# Reading a nanobody interface on a C2 domain, one mutant at a time

The surface this binder covered was a patchwork. On one side, a loop offered two greasy side chains. On the other, a strand mixed hydrophobic residues with charged ones, and a lysine-bearing loop ran close by. The target was a C2 domain-containing protein from the fungus *Basidiobolus meristosporus*; C2 domains are best known for docking onto membranes. The binder was a nanobody, a single antibody domain whose three variable loops (CDR1 to CDR3) usually do most of the touching.

Structures and outcomes alike were computed, never measured at the bench.

Target sequence: MPRGTLHIFAIEGKNLKNVEFMGKSDPYLVLHLDSANKQQTDSKKDTLNPAWQQRFTFDVYEGNNELQVECLDKERTGKDELIGSISIPLNEVFSSGSEVDKWYPIQDKKGKDAGELHIALKFVQ

Starting binder sequence: QVQLQESGGGLVQAGGSLRLSCAASGRTDNIRYIGWFRKAPGKEREFVAAIERRSGTLYYADSVKGRFAFSRDNAKNTVYLQMNSLKPEDTAVYYCVAERVESLSPTVIDVTLYWGQGTQVTVSS

The two are predicted to dock like this:
Amino acid sequence: MPRGTLHIFAIEGKNLKNVEFMGKSDPYLVLHLDSANKQQTDSKKDTLNPAWQQRFTFDVYEGNNELQVECLDKERTGKDELIGSISIPLNEVFSSGSEVDKWYPIQDKKGKDAGELHIALKFVQ
Amino acid sequence: QVQLQESGGGLVQAGGSLRLSCAASGRTDNIRYIGWFRKAPGKEREFVAAIERRSGTLYYADSVKGRFAFSRDNAKNTVYLQMNSLKPEDTAVYYCVAERVESLSPTVIDVTLYWGQGTQVTVSS
């Protein structure tokens, strides 16, 4: 039985790392609490400042303590490229009783700054 | 992990020619693109020319087509940019840039861009 529901508003990105050699990235987000259930935004073409404005819900189970958010570049051919990622601890939103609305910095594979994500979180029991 | 050494810049009169060289060393096995960007004062960096290493496909910015010719020597891990019919608006610092790719999973890659130090090209009228 789930402990409640996490509501996620994936609002926008800012100053995202450009991973395209020619042109700009096509960023999208992949969100999950564990590896078994992933959800994703649409990709936004040719921008380093995407506005997704998409809402998601996840059932929260025991051990779901962090929201994993990966920002990827949608490739027309081949494999998608990692722009950056963050693991957001959920303790604040679980204890808050209200919406947690923040800008979260993300890091690339090398631990370097890769931009910021605007995400609002709310836990509903 | 990729080092890029440019050479061949200098001062030349309008209508003249220069040949830029870029030697790549280090972890060059997974370079997907290598090419040239330029930065003029007061302007953003702009793409000039590149090759996709696997296909051999060449790309040129419209502003240089017919005047610049890209070539390579794979045995030396070196690329060249022959710049003919130079104009004052070609004045810029020219950077060799390489895009190295690495698989993170069957569907996702990580990309790192490596930049040379740049070589000044100045075209006088």
């Amino acid at each position: 039985m789930p402990r409640g529901t996490l509501h996620i508003f994936a609002i926008e990105g800012k100053n995202l790392k450009n991973v395209e050699f020619m042109g700009k990235s096509d960023p999208y987000l992949v969100l999950h609490l564990d590896s078994a259930n992933k959800q994703q935004t649409d990709s936004k073409k040719d921008t380093l400042n995407p506005a997704w404005q998409q809402r998601f819900t996840f059932d929260v189970y025991e051990g779901n303590n962090e929201l994993q958010v990966e920002c990827l570049d949608k490739e027309r051919t081949g494999k998608d490229e990692l722009i950056g990622s963050i693991s957001i601890p959920l303790n604040e939103v679980f204890s808050s009783g209200s919406e947690v609305d923040k800008w979260y910095p993300i890091q690339d594979k090398k631990g370097k700054d890769a931009g910021e994500l605007h995400i609002a979180l709310k836990f509903v029991q | 992990q990729v080092q890029l050494q440019e050479s061949g810049g200098g001062l030349v009169q309008a209508g003249g020619s220069l040949r830029l060289s870029c030697a790549a060393s280090g972890r060059t096995d997974n370079i997907r693109y290598i090419g040239w960007f330029r930065k003029a004062p007061g302007k953003e960096r702009e793409f000039v020319a590149a090759i996709e290493r696997r296909s051999g496909t060449l790309y040129y910015a419209d502003s240089v087509k017919g005047r610049f010719a890209f070539s390579r020597d794979n045995a030396k891990n070196t690329v060249y940019l022959q710049m003919n019919s130079l104009k004052p608006e070609d004045t810029a610092v020219y950077y060799c840039v390489a895009e190295r790719v690495e698989s993170l999973s069957p569907t996702v890659i990580d990309v790192t861009l490596y930049w040379g130090q740049g070589t000044q090209v100045t075209v006088s009228s």

Residues were numbered straight along each chain, not by an antibody scheme. In the starting model, the target's Phe21 and Met22 met the binder's framework residues Phe37 and Phe47, along with Tyr33, Ala50 and Tyr59. The long CDR3 lay along the target's strand from Lys79 to Leu82 and reached Lys109. Each mutant was built on the incumbent, the best design so far, so there was time to guess before each outcome.

## 1. L104K, D110W and T112A

All three substitutions fell in CDR3. Leu104 rested against the target's Leu82 and Lys109, Asp110 also lay against Lys109, and Thr112 only grazed Lys110.

On this prediction, L104K, D110W and T112A together would make binding weaker, so the starting design remained the incumbent. The mutant's pose was too uncertain to read new contacts from. One plausible reason was charge: L104K put a positive lysine near the target's own Lys109, while D110W removed a negative one. The trial could not say which substitution mattered most.

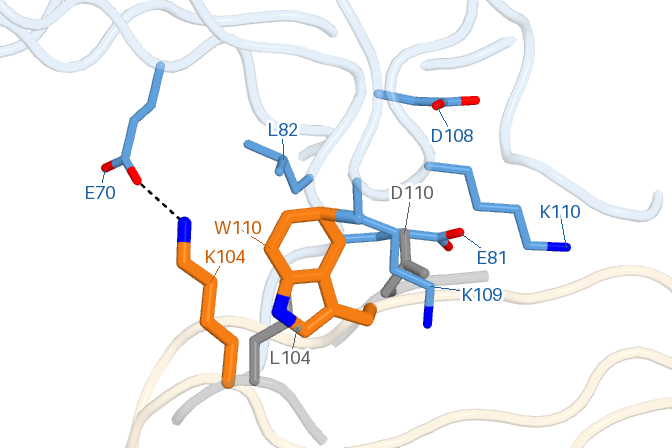
Close-up of L104K and D110W, with the old side chains in gray, the new ones in orange, and target residues including Leu82, Lys109 and Lys110 in blue. Here and below, any dashes link polar atoms that lie close in one sampled model; only those that persist from model to model count as bonds in the text.

## 2. V97L, P106L and T107H

These were three more CDR3 substitutions. Val97 sat against the target's Phe21, Pro106 lightly touched Lys79, and Thr107 held Asp80 through a hydrogen bond between the two backbones.

Put simply, V97L, P106L and T107H were predicted to make this binder stick to the target less tightly. The incumbent stood. Again the modelled pose was not dependable enough to show what replaced the old contacts. All three new side chains were larger than the ones they replaced, so crowding was a possible cause, but the trial did not separate them.

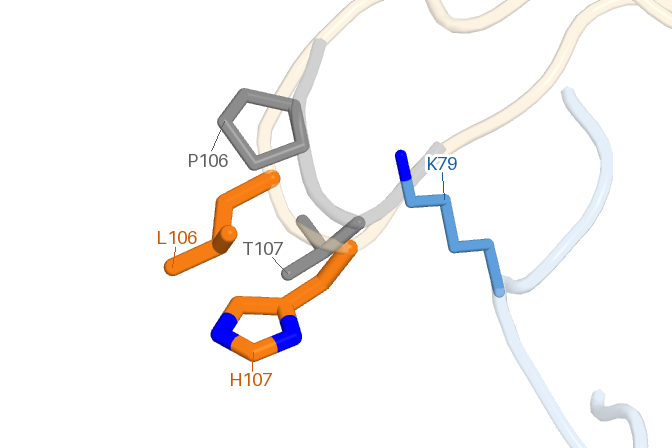
Close-up of P106L and T107H, with the target's Lys79 drawn.

## 3. S105V

This mutant carried a single substitution. Ser105, in CDR3, made only slight contact with the target's Lys79.

Predicted binding to the target after S105V: reduced, tentatively. The incumbent was kept. No reliable pose came with the result, so the new valine's surroundings stayed unknown. Valine is greasy where serine is polar, which may have suited a spot near a charged lysine poorly.

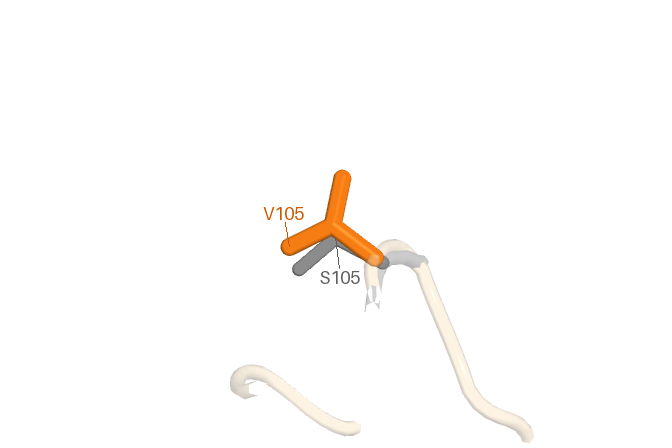
Close-up of S105V, where no target residue lay close enough to be drawn.

## 4. I109V

Ile109 sat in the middle of the CDR3 stretch along the strand. Its side chain lay against the target's Lys79 and Glu81, and its backbone hydrogen-bonded with the backbones of Asp80 and Leu82. I109V trimmed that side chain slightly and kept it greasy.

In comparison to the incumbent, the binder carrying I109V showed a predicted gain in affinity for the target. It became the new incumbent. Val109 kept every one of the old contacts, so the contacts did not explain the gain. A slightly easier fit for the smaller side chain was a reasonable guess, no more.

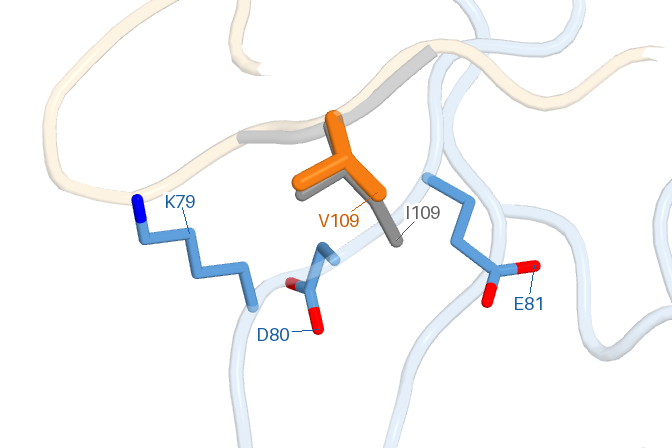
Close-up of I109V, with the target's Lys79, Asp80 and Glu81 drawn.

## 5. G35V, P106Q and V108D

With Val109 in place, the next mutant changed one CDR1 residue and two in CDR3. Gly35 brushed the target's Phe21, Pro106 brushed Lys79, and Val108 nestled against two leucines, Leu72 and Leu82.

Here was the takeaway for G35V, P106Q and V108D: predicted binding deteriorated, and by a large margin. The incumbent was unchanged. The model offered no pose firm enough to describe. V108D was a likely contributor, since it set a charged side chain where a greasy one had faced leucines, but the three substitutions were never tested apart.

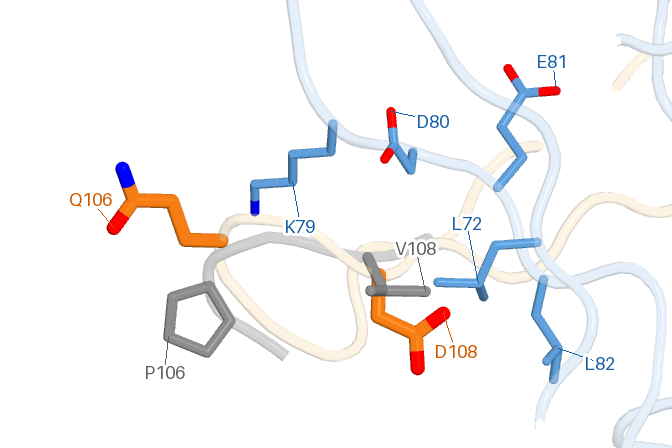
Close-up of P106Q and V108D laid onto the earlier design's pose, with target residues including Leu72, Lys79 and Leu82 drawn.

## 6. L58I, R100W and L113F

Leu58 in CDR2 and Arg100 in CDR3 had no lasting contact with the target. Leu113, near the end of CDR3, lay against Phe21.

Scoring L58I, R100W and L113F suggested better binding to the target, and the triple mutant became the incumbent. Phe113 still met Phe21 and now also reached Val19 and Glu20. Ile58 and Trp100 still touched nothing lasting. Elsewhere, the binder's Phe47 added contact with Phe21, and the backbone of Ser105 hydrogen-bonded to Lys79. Less helpfully, the binder's Glu99 came near the target's Glu81, a pairing of two negative charges. Phenylalanine's larger, aromatic side chain may have helped at 113, though the credit could not be assigned to one substitution.

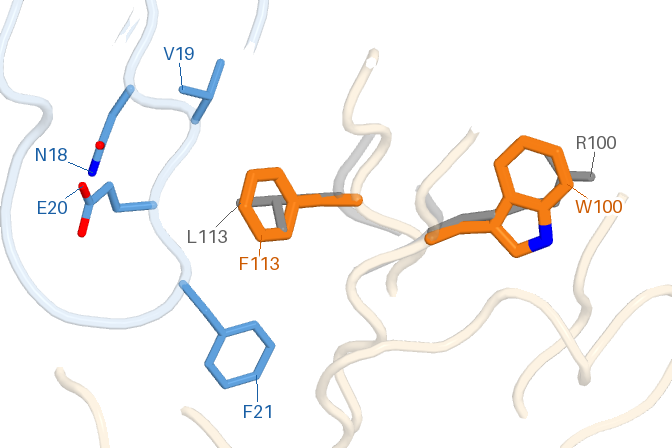
Close-up of R100W and L113F, with the target's Asn18, Val19, Glu20 and Phe21 drawn.

## 7. L104G

Position 104 came up again, this time alone. Leu104 still bridged the target's Leu82 and Lys109, and L104G removed its side chain altogether.

On this prediction, L104G would make binding much weaker, so the incumbent held. Gly104 kept only a faint touch on Lys109. The neighbors partly rearranged: Pro106's backbone hydrogen-bonded to Lys79, Val108 met Glu81, and Asp110 formed a salt bridge with Lys109, while Ser103 lost its hydrogen bond to Lys79. Those gains evidently did not make up for the loss, most likely because the greasy contact with Leu82 was gone.

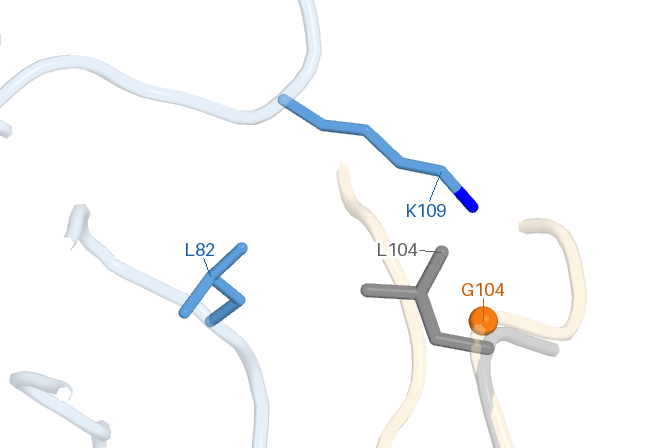
Close-up of L104G, with the target's Leu82 and Lys109 drawn.

## 8. Y33I and V109A

Tyr33, in CDR1, covered both Phe21 and Met22. Val109 still lay against Lys79 and Glu81, with its backbone bonded to Asp80 and Leu82. Both substitutions made the side chain smaller.

Put simply, Y33I and V109A were predicted to make this binder stick to the target more tightly, and the pair became the incumbent. Ile33 kept Phe21 but let go of Met22. Ala109 kept Lys79 and both backbone partners but let go of Glu81. Contact had been lost on both sides, so the contacts did not explain the gain; perhaps the smaller side chains simply fitted better.

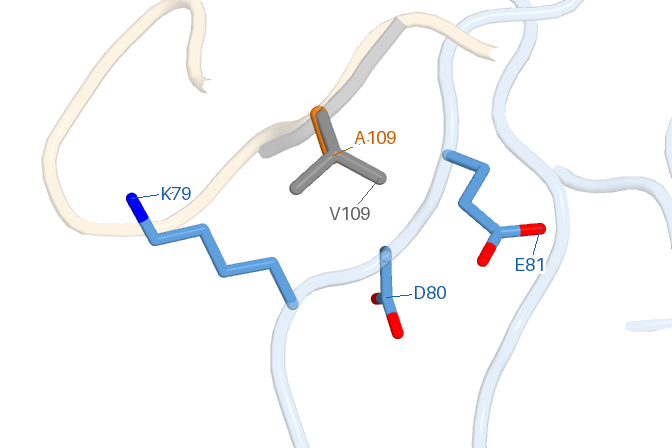
Close-up of V109A, with the target's Lys79, Asp80 and Glu81 drawn.

## 9. F113K

Phe113 lay across the target's Val19, Glu20 and Phe21. F113K exchanged its aromatic ring for a long, positively charged chain.

Predicted binding to the target after F113K: reduced, tentatively, though the modelled drop was large. The incumbent stayed. Lys113 made a side-chain hydrogen bond to the backbone of Glu20 but no longer covered Val19 or Phe21. That single polar contact probably could not repay the lost greasy surface.

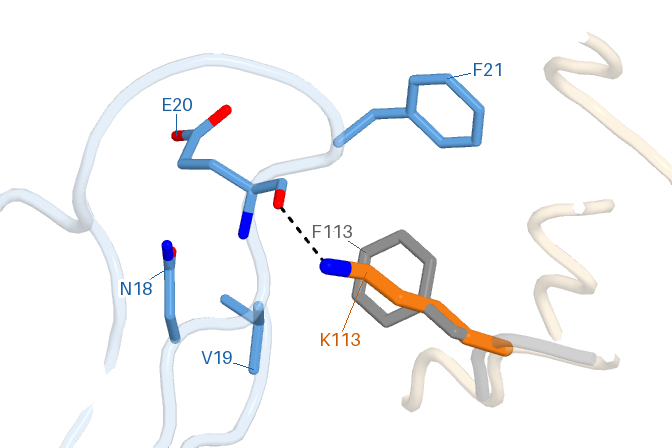
Close-up of F113K, with the target's Asn18, Val19, Glu20 and Phe21 drawn.

## 10. E99I, S103R and T107S

Three CDR3 residues changed together. Glu99 touched Phe21 while sitting near the like-charged Glu81, Ser103 hydrogen-bonded to Lys79, and Thr107 shared its backbone bond with Asp80.

In comparison to the incumbent, the binder carrying E99I, S103R and T107S showed a large predicted loss of affinity for the target. It was not carried forward. The pose was too doubtful to show any new contacts. S103R placed a positive charge where serine had met a positive lysine, and repulsion there may have contributed. Removing the negative charge at 99 did not rescue the set.

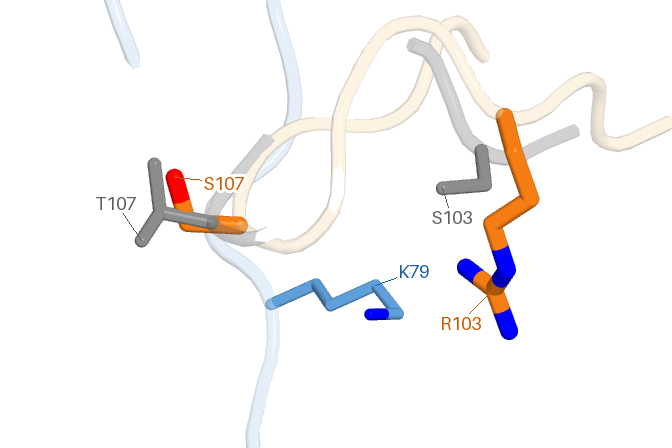
Close-up of S103R and T107S, with the target's Lys79 drawn.

## 11. A109I

This substitution put the starting design's isoleucine back, now in the incumbent's setting. Ala109 touched Lys79 and held the backbones of Asp80 and Leu82.

Here was the takeaway for A109I: predicted binding deteriorated, and alanine was retained. Ile109 regained Glu81 and kept everything Ala109 had, but the backbone hydrogen bond from Ser105 to Lys79 disappeared. The bulkier side chain may have disturbed its surroundings, so more contact at this one position did not mean a better predicted interface.

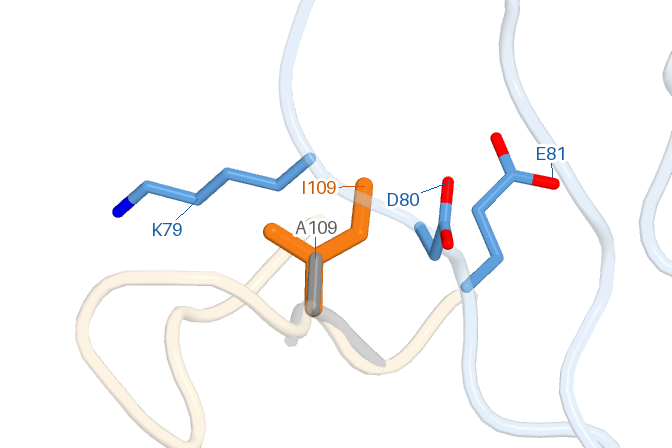
Close-up of A109I, with the target's Lys79, Asp80 and Glu81 drawn.

## 12. Y59W and F113W

Both substitutions swapped one aromatic residue for a larger one. Tyr59, in CDR2, lay against Met22, and Phe113 covered Val19, Glu20 and Phe21.

Scoring Y59W and F113W suggested much poorer binding to the target, and the incumbent was kept. Yet Trp59 still met Met22, and Trp113 still met the same three residues. The contacts did not explain the drop. Tryptophan's extra size was a possible culprit, at either position or both.

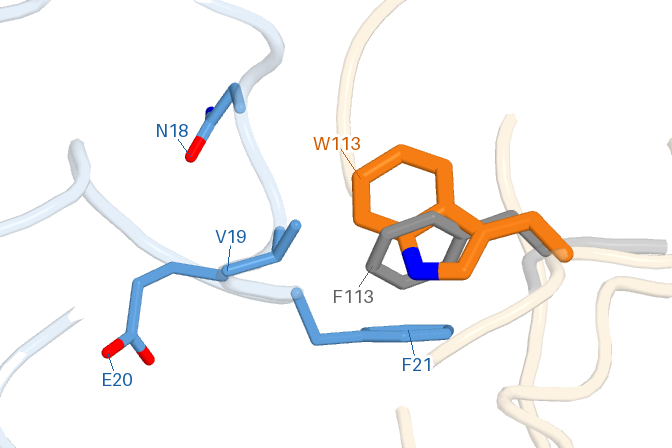
Close-up of F113W, with the target's Asn18, Val19, Glu20 and Phe21 drawn.

## 13. D110G

Asp110 lay against the target's Lys109. D110G took away both the side chain and its negative charge.

On this prediction, D110G would make binding weaker, so Asp110 stayed. Gly110 had no lasting contact with the target. The likely reason was the loss of a negative side chain beside a positive lysine.

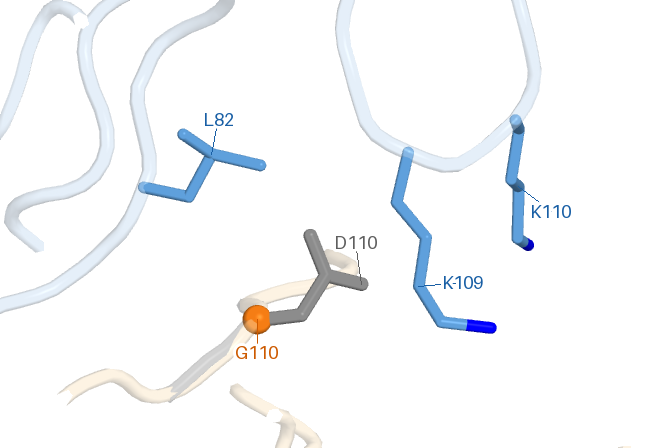
Close-up of D110G, with the target's Leu82, Lys109 and Lys110 drawn.

## 14. Y59P

Tyr59 was tested alone here, still resting on Met22. Y59P replaced its aromatic side chain with a compact, rigid one.

Put simply, Y59P was predicted to make this binder stick to the target less tightly, and the incumbent remained. Pro59 still touched Met22, so the contact list did not account for the loss. The missing aromatic ring may have mattered.

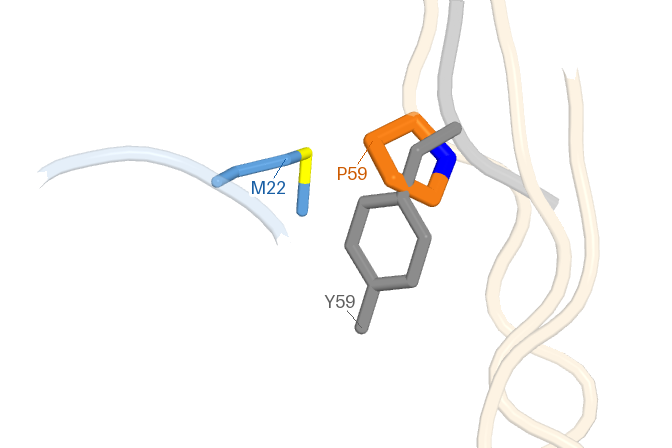
Close-up of Y59P, with the target's Met22 drawn.

## 15. I33E and A109S

Ile33 sat against Phe21. Ala109 touched Lys79 and kept its backbone bonds to Asp80 and Leu82. Both substitutions brought in polarity, and I33E brought a full negative charge.

Predicted binding to the target after I33E and A109S: reduced, tentatively, but by a wide margin. The incumbent was unchanged. No trustworthy pose accompanied the result. A charged glutamate facing greasy Phe21 was the likelier problem, although the pair was not separated.

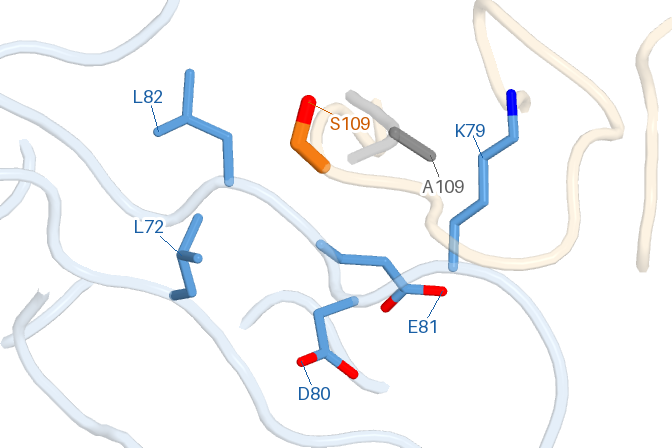
Close-up of A109S laid onto the earlier design's pose, with target residues including Lys79, Asp80 and Glu81 drawn.

## 16. L104E

Leu104 still sat between Leu82 and Lys109. L104E offered the lysine an opposite charge.

In comparison to the incumbent, the binder carrying L104E showed a large predicted loss of affinity for the target, and Leu104 was kept. Glu104 did form a salt bridge with Lys109, but its contact with Leu82 was gone. The attraction probably did not repay the lost greasy contact.

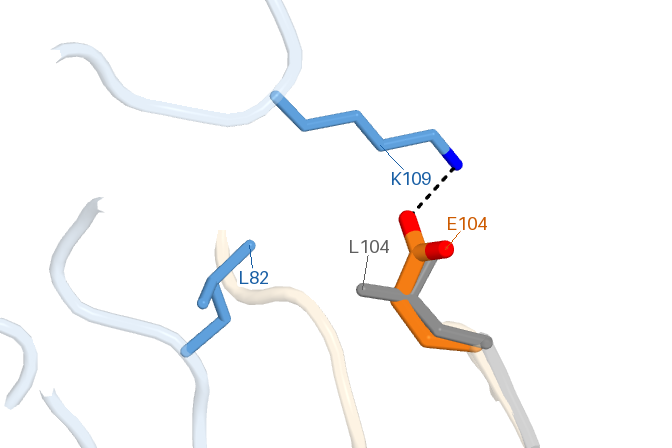
Close-up of L104E, with the target's Leu82 and Lys109 drawn.

## The best design

The overall best was the mutant from trial 8. It differed from the start by Y33I, L58I, R100W, I109A and L113F, and was predicted to bind far better than the starting design.

Best binder sequence: QVQLQESGGGLVQAGGSLRLSCAASGRTDNIRIIGWFRKAPGKEREFVAAIERRSGTIYYADSVKGRFAFSRDNAKNTVYLQMNSLKPEDTAVYYCVAEWVESLSPTVADVTFYWGQGTQVTVSS

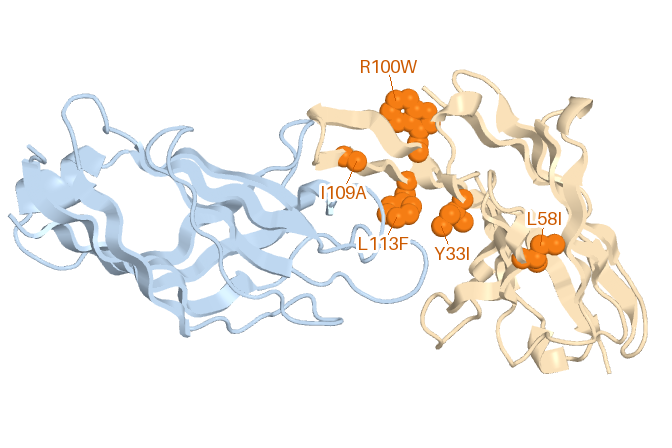
The whole complex, with the target in pale blue, the binder in pale orange, and the side chains that differ from the start as orange spheres.

## What this target wants from a binder

The predictions favored greasy side chains over the target's Phe21 and Met22. At 113, phenylalanine was the best choice seen: lysine alone was far worse, and tryptophan also fell short, though only alongside Y59W. At 59, tyrosine outdid proline, and tryptophan did no better in its paired test. At 33, isoleucine arrived in a winning pair and glutamate in a losing one, which hints at a greasy preference without proving it.

Position 104 wanted leucine. Glycine and glutamate each failed badly alone, and lysine failed in company. The shared thread was probably the greasy contact with Leu82, which a salt bridge to Lys109 did not replace.

Along the strand, position 109 favored a small, greasy side chain. Valine beat isoleucine, and isoleucine lost again when it replaced alanine. Serine there was tested only beside I33E, so its own effect stayed open.

Near the target's lysines, the predictions favored keeping Asp110 and Ser105. They also cautioned against adding positive charge at 103 or 104, though both of those substitutions came in groups.

The broadest lesson was about counting. Several mutants gained or kept contacts and still lost ground, while one gave contacts up and improved. On this surface, the predictions favored a good fit and matching chemistry over sheer contact.